Side-chain swaps in a minibinder against a family I36 peptidase inhibitor

The target is a peptidase inhibitor family I36 protein from Streptosporangiales. The site considered here is a patch of its surface made of short stretches of strand and the loops beside them.

Target sequence: MRFLSITLATAASVVAFAAPSFASTATVQETAHLTAAGTTYYTAYSAKDMIDCKAGRLCLYTAPNFRGMQVSWPAGNYTPDFTKIKCASGYCQTNGDFNDEASSWANNSTGMRYCVSRDIGGGGWDNSMPNLTQGNFGAGYDGQASSLSFQGCP

The binder has 87 residues and faces this site with its first and fourth helices.

Starting binder sequence: QINSFAFMRAMAEVLMKQGGNLTEEEIEKKIKEVLEEFGVDVNSPEAQEAIRRLMDAWKKYKSGKISIDEYAILVNQALGDFEDLVN

Predicted complex (target, then binder):
């Protein structure tokens, strides 16, 4: 007598626990900006804590390690001139705008590669931010970005 | 709370890497499996809307009606809207 026993392993749902207390979910208020070109970005600020990059967005930060002022773009949005992005007092250099301010990034998108460029309109060097990556801009790129695009990135 | 980066990485594997080699039934099943892995009730209105949007984008891409770049935009919009609703 041959019995073929097929054991069905029930996949138990794994409840993902947020890291206790250390991963504080302190609410960060976003301000939405709709440009004349019909694109959207959000600004958010934190004095000390990281600002999470929401799903499907590209995020840039004025400080290393995902801190300071965050600017984030939902998928399909771009900004050719960071001088049009105004900063709250104390978060940007003397010009009060986001030009030449980005120090870290998070690309929480799938299948989208973004780049920042040194010059307004995508000129000068490009620095690629592959999907599902994050980091600090290197010394040659930190504090120099002037535009964001996802089309035509190298 | 959904771990946003881990969720997007799991969805990228299904929607951007494997999906071109799957049938419609197979990719829908895998999308649901990722949702369940992250504790989502796949029968919820939010999940059903996300699934509908993702499947529509995938069908358009697979049939050649949209480019890979437009597909990526639609996928990220659907997943971003979903996360905003459930977080």
């Amino acid at each position: 007598m041959r019995f073929l026993s097929i054991t069905l392993a029930t996949a138990a749902s794994v409840v993902a626990f947020a890291a206790p207390s250390f991963a504080s979910t302190a609410t960060v208020q976003e301000t939405a900006h709709l440009t004349a070109a019909g694109t959207t970005y959000y600004t958010a600020y934190s004095a000390k804590d990281m600002i999470d990059c929401k799903a499907g967005r590209l995020c840039l930060y004025t400080a290393p390690n995902f801190r300071g002022m965050q600017v984030s773009w939902p998928a399909g949005n771009y900004t050719p001139d960071f001088t049009k992005i105004k900063c709250a007092s104390g978060y940007c250099q003397t010009n009060g705008d986001f030009n030449d301010e980005a120090s870290s990034w998070a690309n929480n998108s799938t299948g989208m590669r973004y780049c920042v460029s040194r010059d307004i309109g995508g000129g000068g060097w490009d620095n690629s931010m592959p999907n599902l990556t994050q980091g600090n801009f290197g010394a040659g790129y930190d504090g120099q970005a002037s535009s964001l695009s996802f089309q035509g990135c190298p | 709370q959904i771990n946003s980066f881990a969720f997007m990485r799991a969805m990228a594997e299904v929607l951007m890497k494997q999906g071109g080699n799957l049938t419609e039934e197979e990719i829908e099943k895998k999308i649901k499996e990722v949702l369940e892995e992250f504790g989502v009730d796949v029968n919820s209105p939010e999940a059903q809307e996300a699934i509908r949007r993702l499947m529509d984008a995938w069908k358009k891409y697979k049939s050649g009606k949209i480019s890979i770049d437009e597909y990526a935009i639609l996928v990220n919009q659907a997943l971003g809207d979903f996360e905003d609703l459930v977080n």

Each variant makes one swap in the binder, starting from the best design so far, and is compared with that design. All structures and changes in binding described here are computed predictions, and none has been measured.

Problem. Binder Gly80, in helix 4, only grazes target Ala55. True or false: with G80R, the binder is no longer predicted to bind as well as the starting design.

Solution. True, it is predicted to bind far less well. No reliable pose emerges, which suggests that a long, charged side chain is hard to fit where glycine has none.

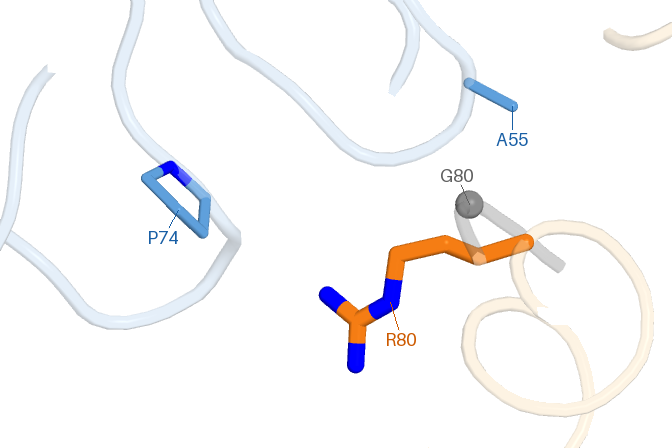
G80R near target Ala55 and Pro74, with the old residue in gray, the new one in orange and the target's residues in blue. Only one of the repeated predictions is pictured each time, with dashes for its possible hydrogen bonds; the text goes by what most predictions agree on, which may be fewer bonds.

Problem. G80V puts a compact nonpolar side chain at the same position beside target Ala55. Is predicted binding enhanced by this variant?

Solution. No, it is greatly diminished. Val80 rests against Ala55, but the binder moves: its Glu83 loses both a backbone hydrogen bond and packing with Ala55, and its Asn76 stops packing against target Thr110. Together, the two swaps suggest that position 80 has little room for a side chain.

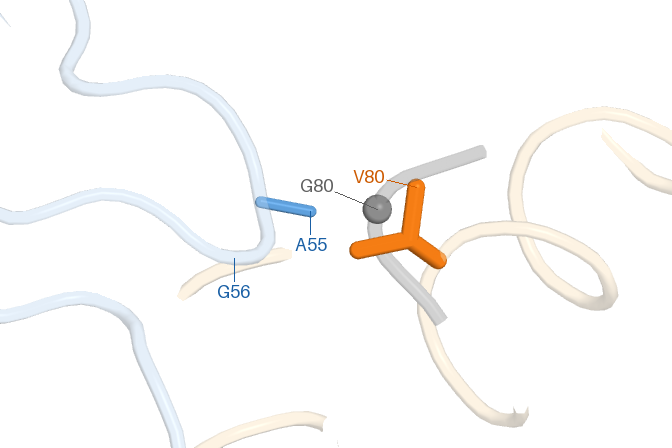
G80V beside target Ala55 and Gly56.

Problem. Binder Leu79, in helix 4, makes only faint contact with target Ala55. Does L79F leave predicted binding unchanged?

Solution. No, predicted binding goes down sharply. The ring contacts Ala55 no better than leucine does. In the altered pose, binder Phe5 reaches target Gln134, but binder Glu83 no longer packs against Ala55. The added bulk may disturb how helix 4 sits.

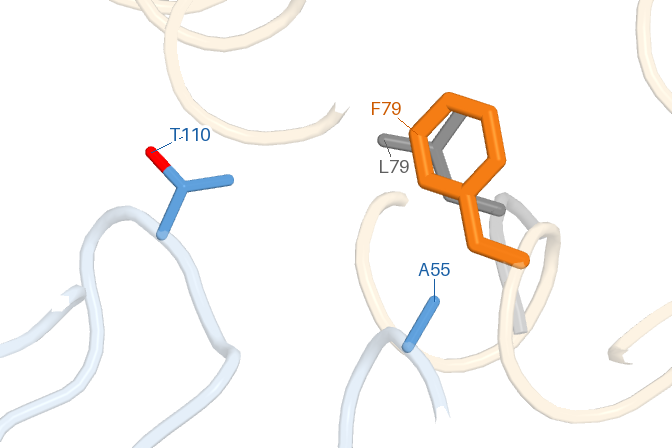
L79F with target Ala55 and Thr110.

Problem. Binder Met8, in helix 1, nestles against target Ala55, Asn108 and Ser109. Does M8L confer improved recognition of the target in the prediction?

Solution. No, predicted recognition worsens greatly, and the binder cannot be placed with confidence. Both residues are nonpolar and similar in size, so shape is the likely issue: slender, flexible methionine may fit where forked leucine cannot.

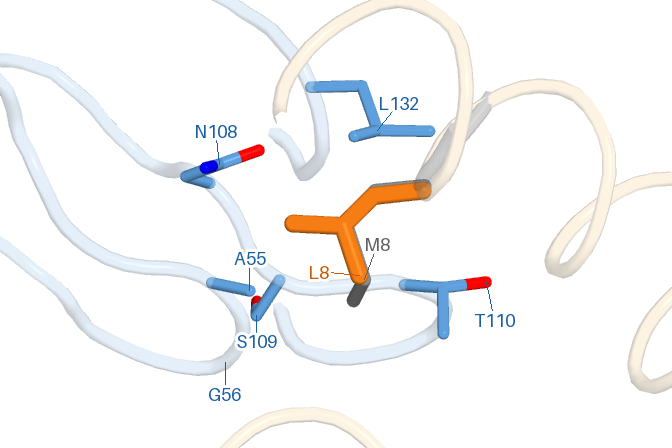
M8L laid onto the earlier design's pose, among target Ala55, Asn108, Ser109 and their neighbors.

Problem. Binder Ala72, in helix 4, lies against target Gly111. True or false: with A72F, predicted binding falls short of the best design so far.

Solution. True, the variant is predicted to bind less well. Phe72 still meets Gly111 but finds no new partner, and the pose changes. A methyl group probably lets the helix approach this loop more comfortably than a ring does.

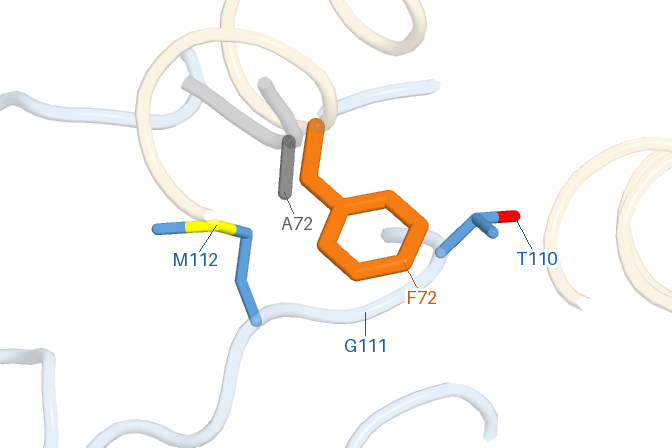
A72F with target Thr110, Gly111 and Met112.

Problem. Binder Ala12, in helix 1, lightly brushes target Thr110 and Leu132. Is modelled binding enhanced by the A12I variant?

Solution. No, modelled binding is severely diminished, with no dependable arrangement of the complex. Light contact need not mean spare room, and the gap here may be too narrow for a branched side chain.

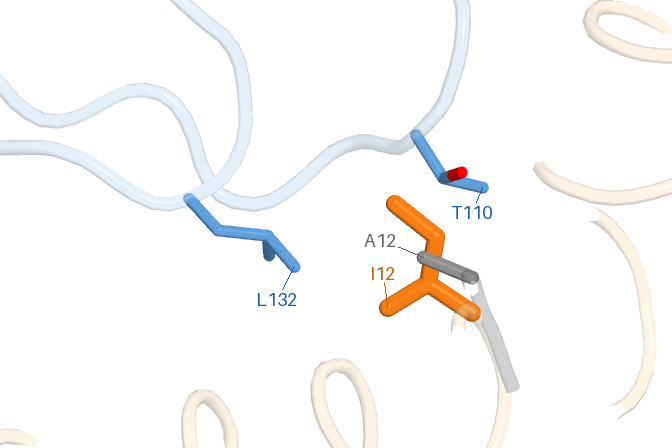
A12I with target Thr110 and Leu132.

Problem. Binder Arg9, in helix 1, leans on target Leu132. Does R9W leave computed binding unchanged?

Solution. No, computed binding goes down. Trp9 keeps the contact with Leu132, but the binder repositions and its Ser4 loses a hydrogen bond to target Asn108. An aromatic ring can pair well with leucine, yet accommodating this one seems to cost a polar contact elsewhere.

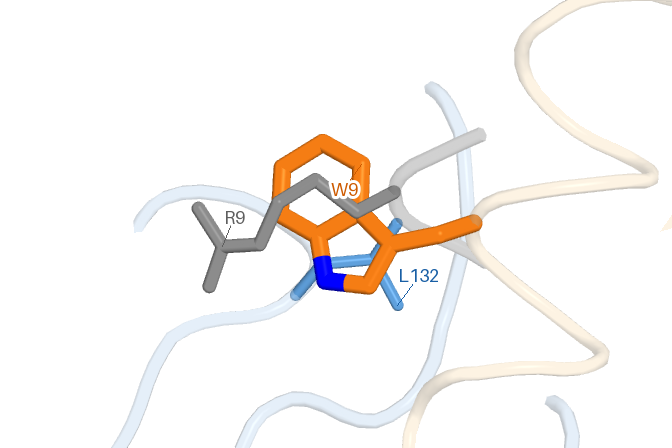
R9W beside target Leu132.

Problem. Binder Ser4, in helix 1, forms that hydrogen bond to target Asn108. Is S4E expected to improve recognition of the target?

Solution. No, predicted recognition becomes much worse. Glu4 hardly contacts Asn108, the hydrogen bond is gone and the binder is displaced. Glutamate is longer than serine and normally cannot donate a hydrogen bond through its side chain, and either difference could matter.

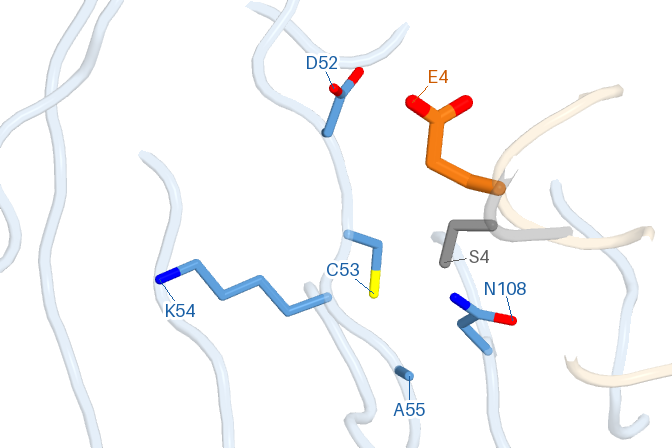
S4E with target Asp52, Cys53, Lys54, Ala55 and Asn108.

Problem. S4F replaces the same serine, the partner of target Asn108, with an aromatic residue. True or false: the binder is no longer expected to bind as well as the best design so far.

Solution. True, predicted binding is far weaker, and no convincing pose is found. Phenylalanine is bulky and lacks the hydroxyl. Both swaps fit the idea that this position needs a small hydrogen-bonding side chain.

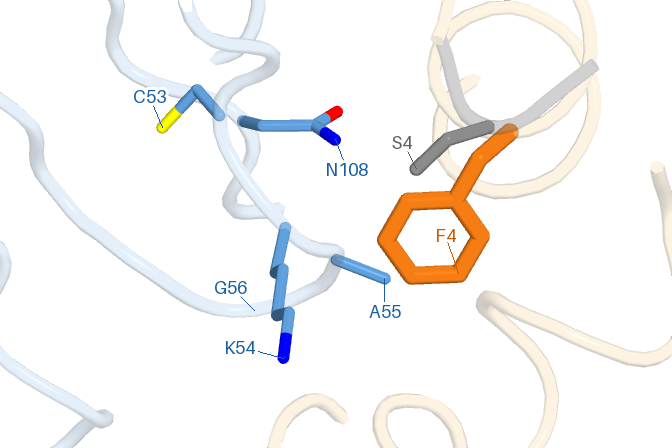
S4F laid onto the earlier design's pose, near target Cys53, Lys54, Ala55, Gly56 and Asn108.

Problem. Binder Asn76, in helix 4, fits against target Gly56, Ser109 and Thr110 and hydrogen-bonds to the Thr110 backbone. Is predicted binding enhanced by the N76H variant?

Solution. No, it is strongly diminished, and the binder's placement becomes uncertain. Histidine can form hydrogen bonds, but its ring probably cannot reproduce the geometry of the small amide among these target residues.

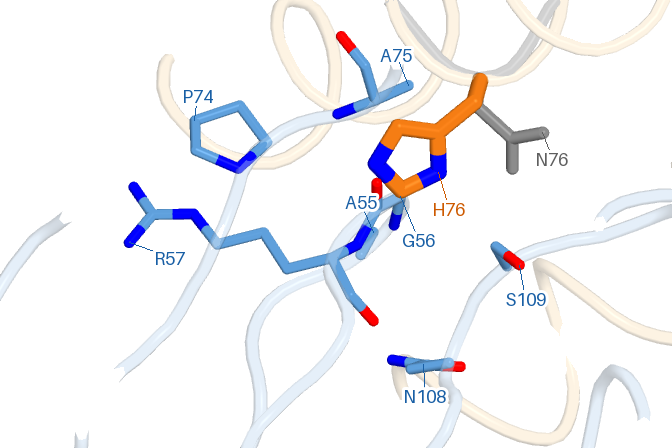
N76H laid onto the earlier design's pose, among target Gly56, Ala75, Ser109 and their neighbors.

Problem. N76Q retains the amide group that binder Asn76 presents to the target's Thr110 backbone, on a chain one carbon longer. Does it leave predicted binding unchanged?

Solution. No, predicted binding drops steeply, again without a trustworthy pose. A backbone partner has little freedom to adjust, so the extra length may carry the amide out of bonding position.

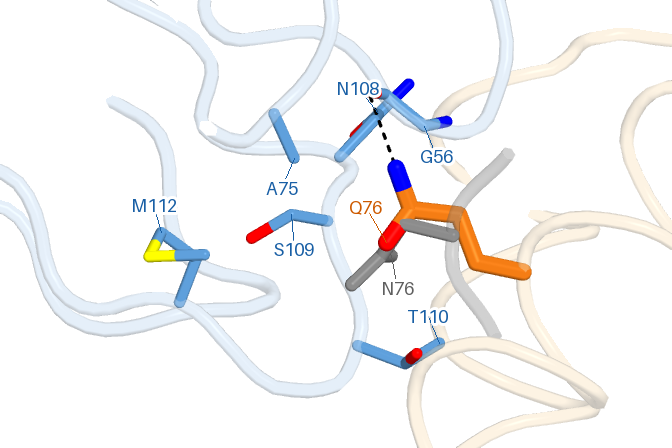
N76Q with target Gly56, Ala75, Asn108, Ser109, Thr110 and Met112.

Problem. Binder Met16, in helix 1, lies across target Thr110 and Gly111. Does M16I confer improved recognition in the modelled complex?

Solution. Yes, predicted recognition improves. Ile16 touches Thr110 but no longer Gly111, and the pose adjusts. The contacts alone do not explain the gain, though a shorter, less flexible side chain may settle more easily against the threonine. M16I is carried forward in the best design so far.

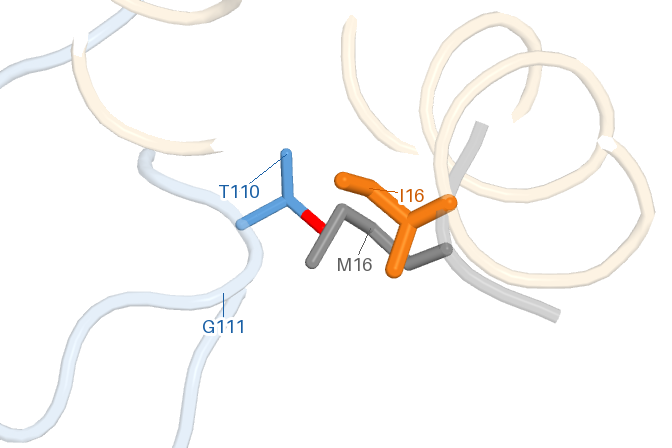
M16I beside target Thr110 and Gly111.

Problem. In this updated design, binder Asn76 contacts target Gly56 and Ser109 and still hydrogen-bonds to the Thr110 backbone. True or false: with N76L, the binder is predicted to bind less well.

Solution. True, and by a wide margin, with no well-defined pose. Leucine is close to asparagine in size, but its side chain cannot hydrogen-bond. Taken with histidine and glutamine, it suggests that both polarity and precise reach matter here.

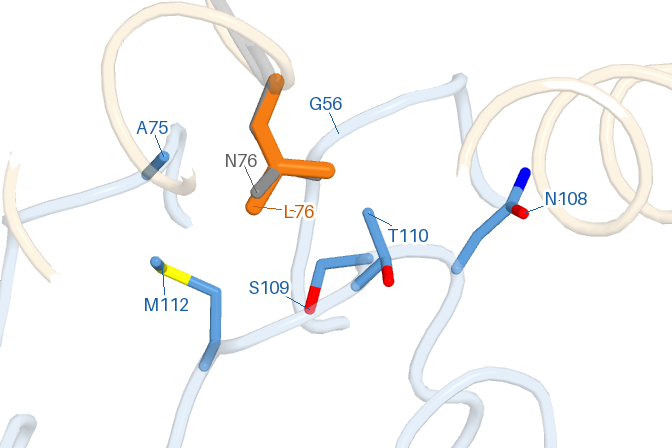
N76L laid onto the earlier design's pose, among target Gly56, Ser109, Thr110 and their neighbors.

Problem. Binder Phe5, in helix 1, spreads over target Asn108, Leu132, Thr133 and Gln134. Is computed binding enhanced by the F5L variant?

Solution. No, computed binding is much diminished. Leu5 reaches only Leu132. Elsewhere, binder Ile73 loses contact with target Phe150, and binder Asp84 loses a salt bridge to target Arg57. The broad, flat ring apparently spans these strands in a way leucine cannot.

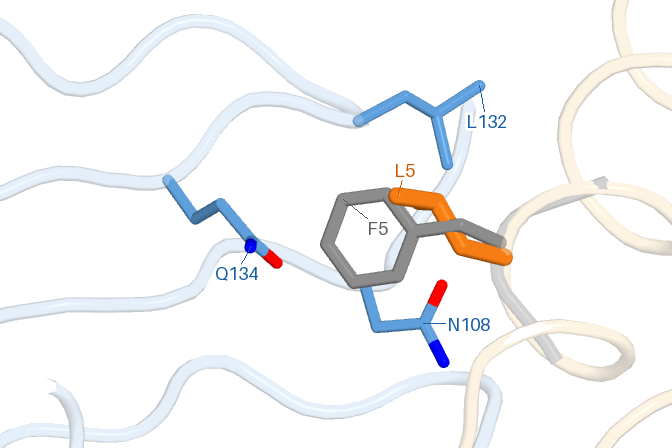
F5L with target Asn108, Leu132 and Gln134, the old binder laid onto the new pose.

Problem. Binder Ala12 now sits against target Thr110. Does A12P leave modelled binding unchanged?

Solution. No, modelled binding falls a long way, and no credible pose results. Proline lacks the backbone NH that helical hydrogen bonding needs, so it may distort helix 1. Like isoleucine, it may also crowd a space suited to alanine.

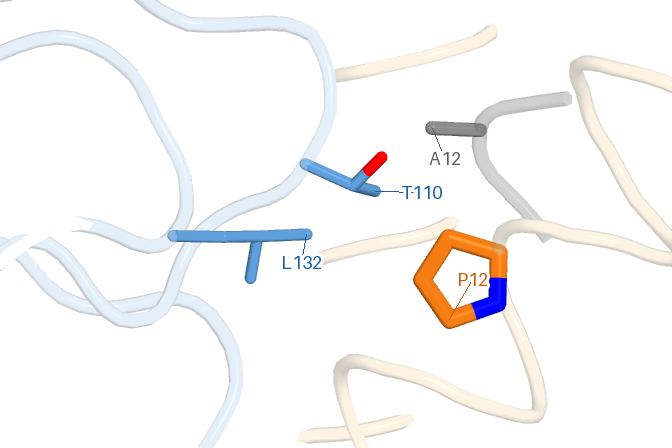
A12P with target Thr110 and Leu132.

Problem. Binder Ile68, in helix 4, has no consistent contact with the target. Is I68F predicted to confer improved recognition?

Solution. Yes, predicted recognition improves. Phe68 reaches target Gly111, while binder Phe5 gains contact with target Asn107 and binder Ile73 with target Ala75. Glycine leaves its backbone exposed, plausibly offering a flat surface that the longer aromatic side chain can cover. I68F joins M16I in the best design so far.

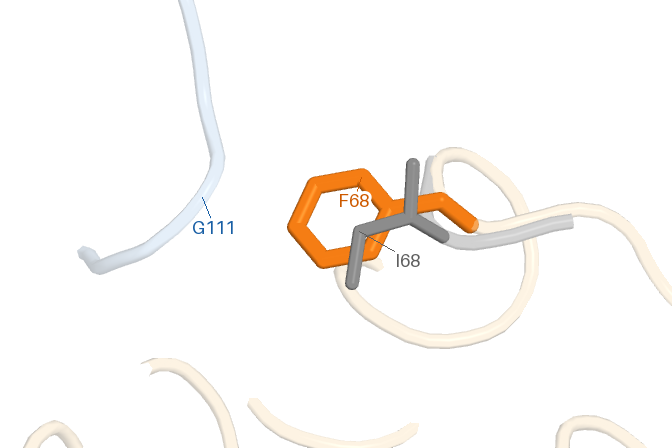
I68F beside target Gly111.

Problem. Binder Phe5 now covers target Asn107, Asn108, Leu132 and Thr133. True or false: with F5Y, predicted binding falls below that of the best design so far.

Solution. True, the variant is predicted to bind far less well. Tyr5 keeps Asn107, Asn108 and Leu132 and adds a hydrogen bond to target Gln134, but it loses Thr133 and the binder moves. Making room for the hydroxyl may cost more in fit than the new bond returns.

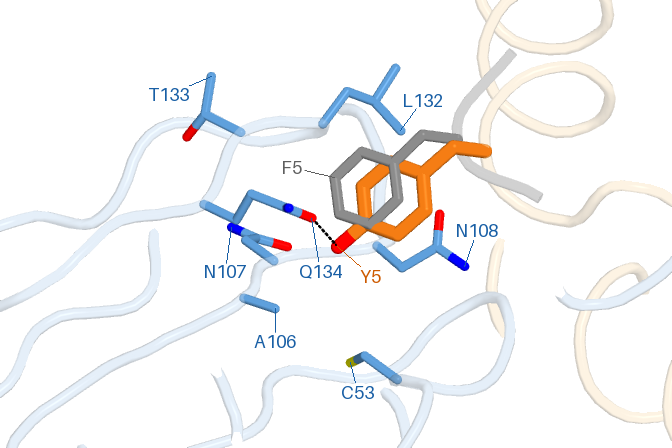
F5Y among target Asn107, Asn108, Leu132, Thr133, Gln134 and their neighbors.

The best design overall carries M16I and I68F. It is predicted to bind far better than the starting design, and its interface is modelled with confidence.

Final binder sequence: QINSFAFMRAMAEVLIKQGGNLTEEEIEKKIKEVLEEFGVDVNSPEAQEAIRRLMDAWKKYKSGKISFDEYAILVNQALGDFEDLVN

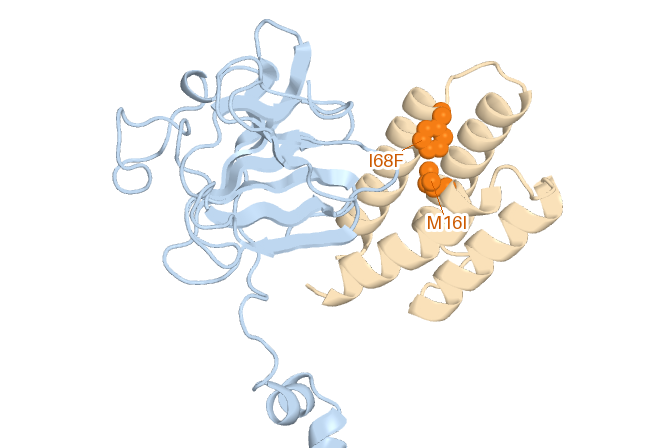
The whole final complex, with the target in pale blue, the binder in pale orange and the side chains changed by M16I and I68F as orange spheres.

For this target, the predictions favor a close fit along two binder helices. On helix 1, they favor a small hydrogen-bonding serine at position 4 for target Asn108, an unsubstituted phenyl ring at 5 across the strands, and a flexible methionine at 8 against target Ala55 and Asn108. Arginine is preferred to tryptophan at 9, where in the final design it lies against target Leu132 and hydrogen-bonds to its backbone. A small alanine at 12 and a compact, nonpolar isoleucine at 16 meet target Thr110.

On helix 4, they favor an aromatic ring at 68 and alanine at 72 against target Gly111, and asparagine at 76 to bond with the target's Thr110 backbone. Other binder residues contribute in the final model, though no swap tests them. Ile73 contacts target Ala75, Gly76 and Met112, Glu83 bonds to the target's Ala55 backbone, and Asp69 and Asp84 form salt bridges with target Arg113 and Lys54, respectively.

The predictions argue against added bulk at binder positions 4, 12, 72, 79 and 80, against proline at 12, and against even the conservative-looking swaps at 5, 8 and 76. They favor preserving those snug contacts while refining the nonpolar packing around target Thr110 and Gly111 from binder positions 16 and 68.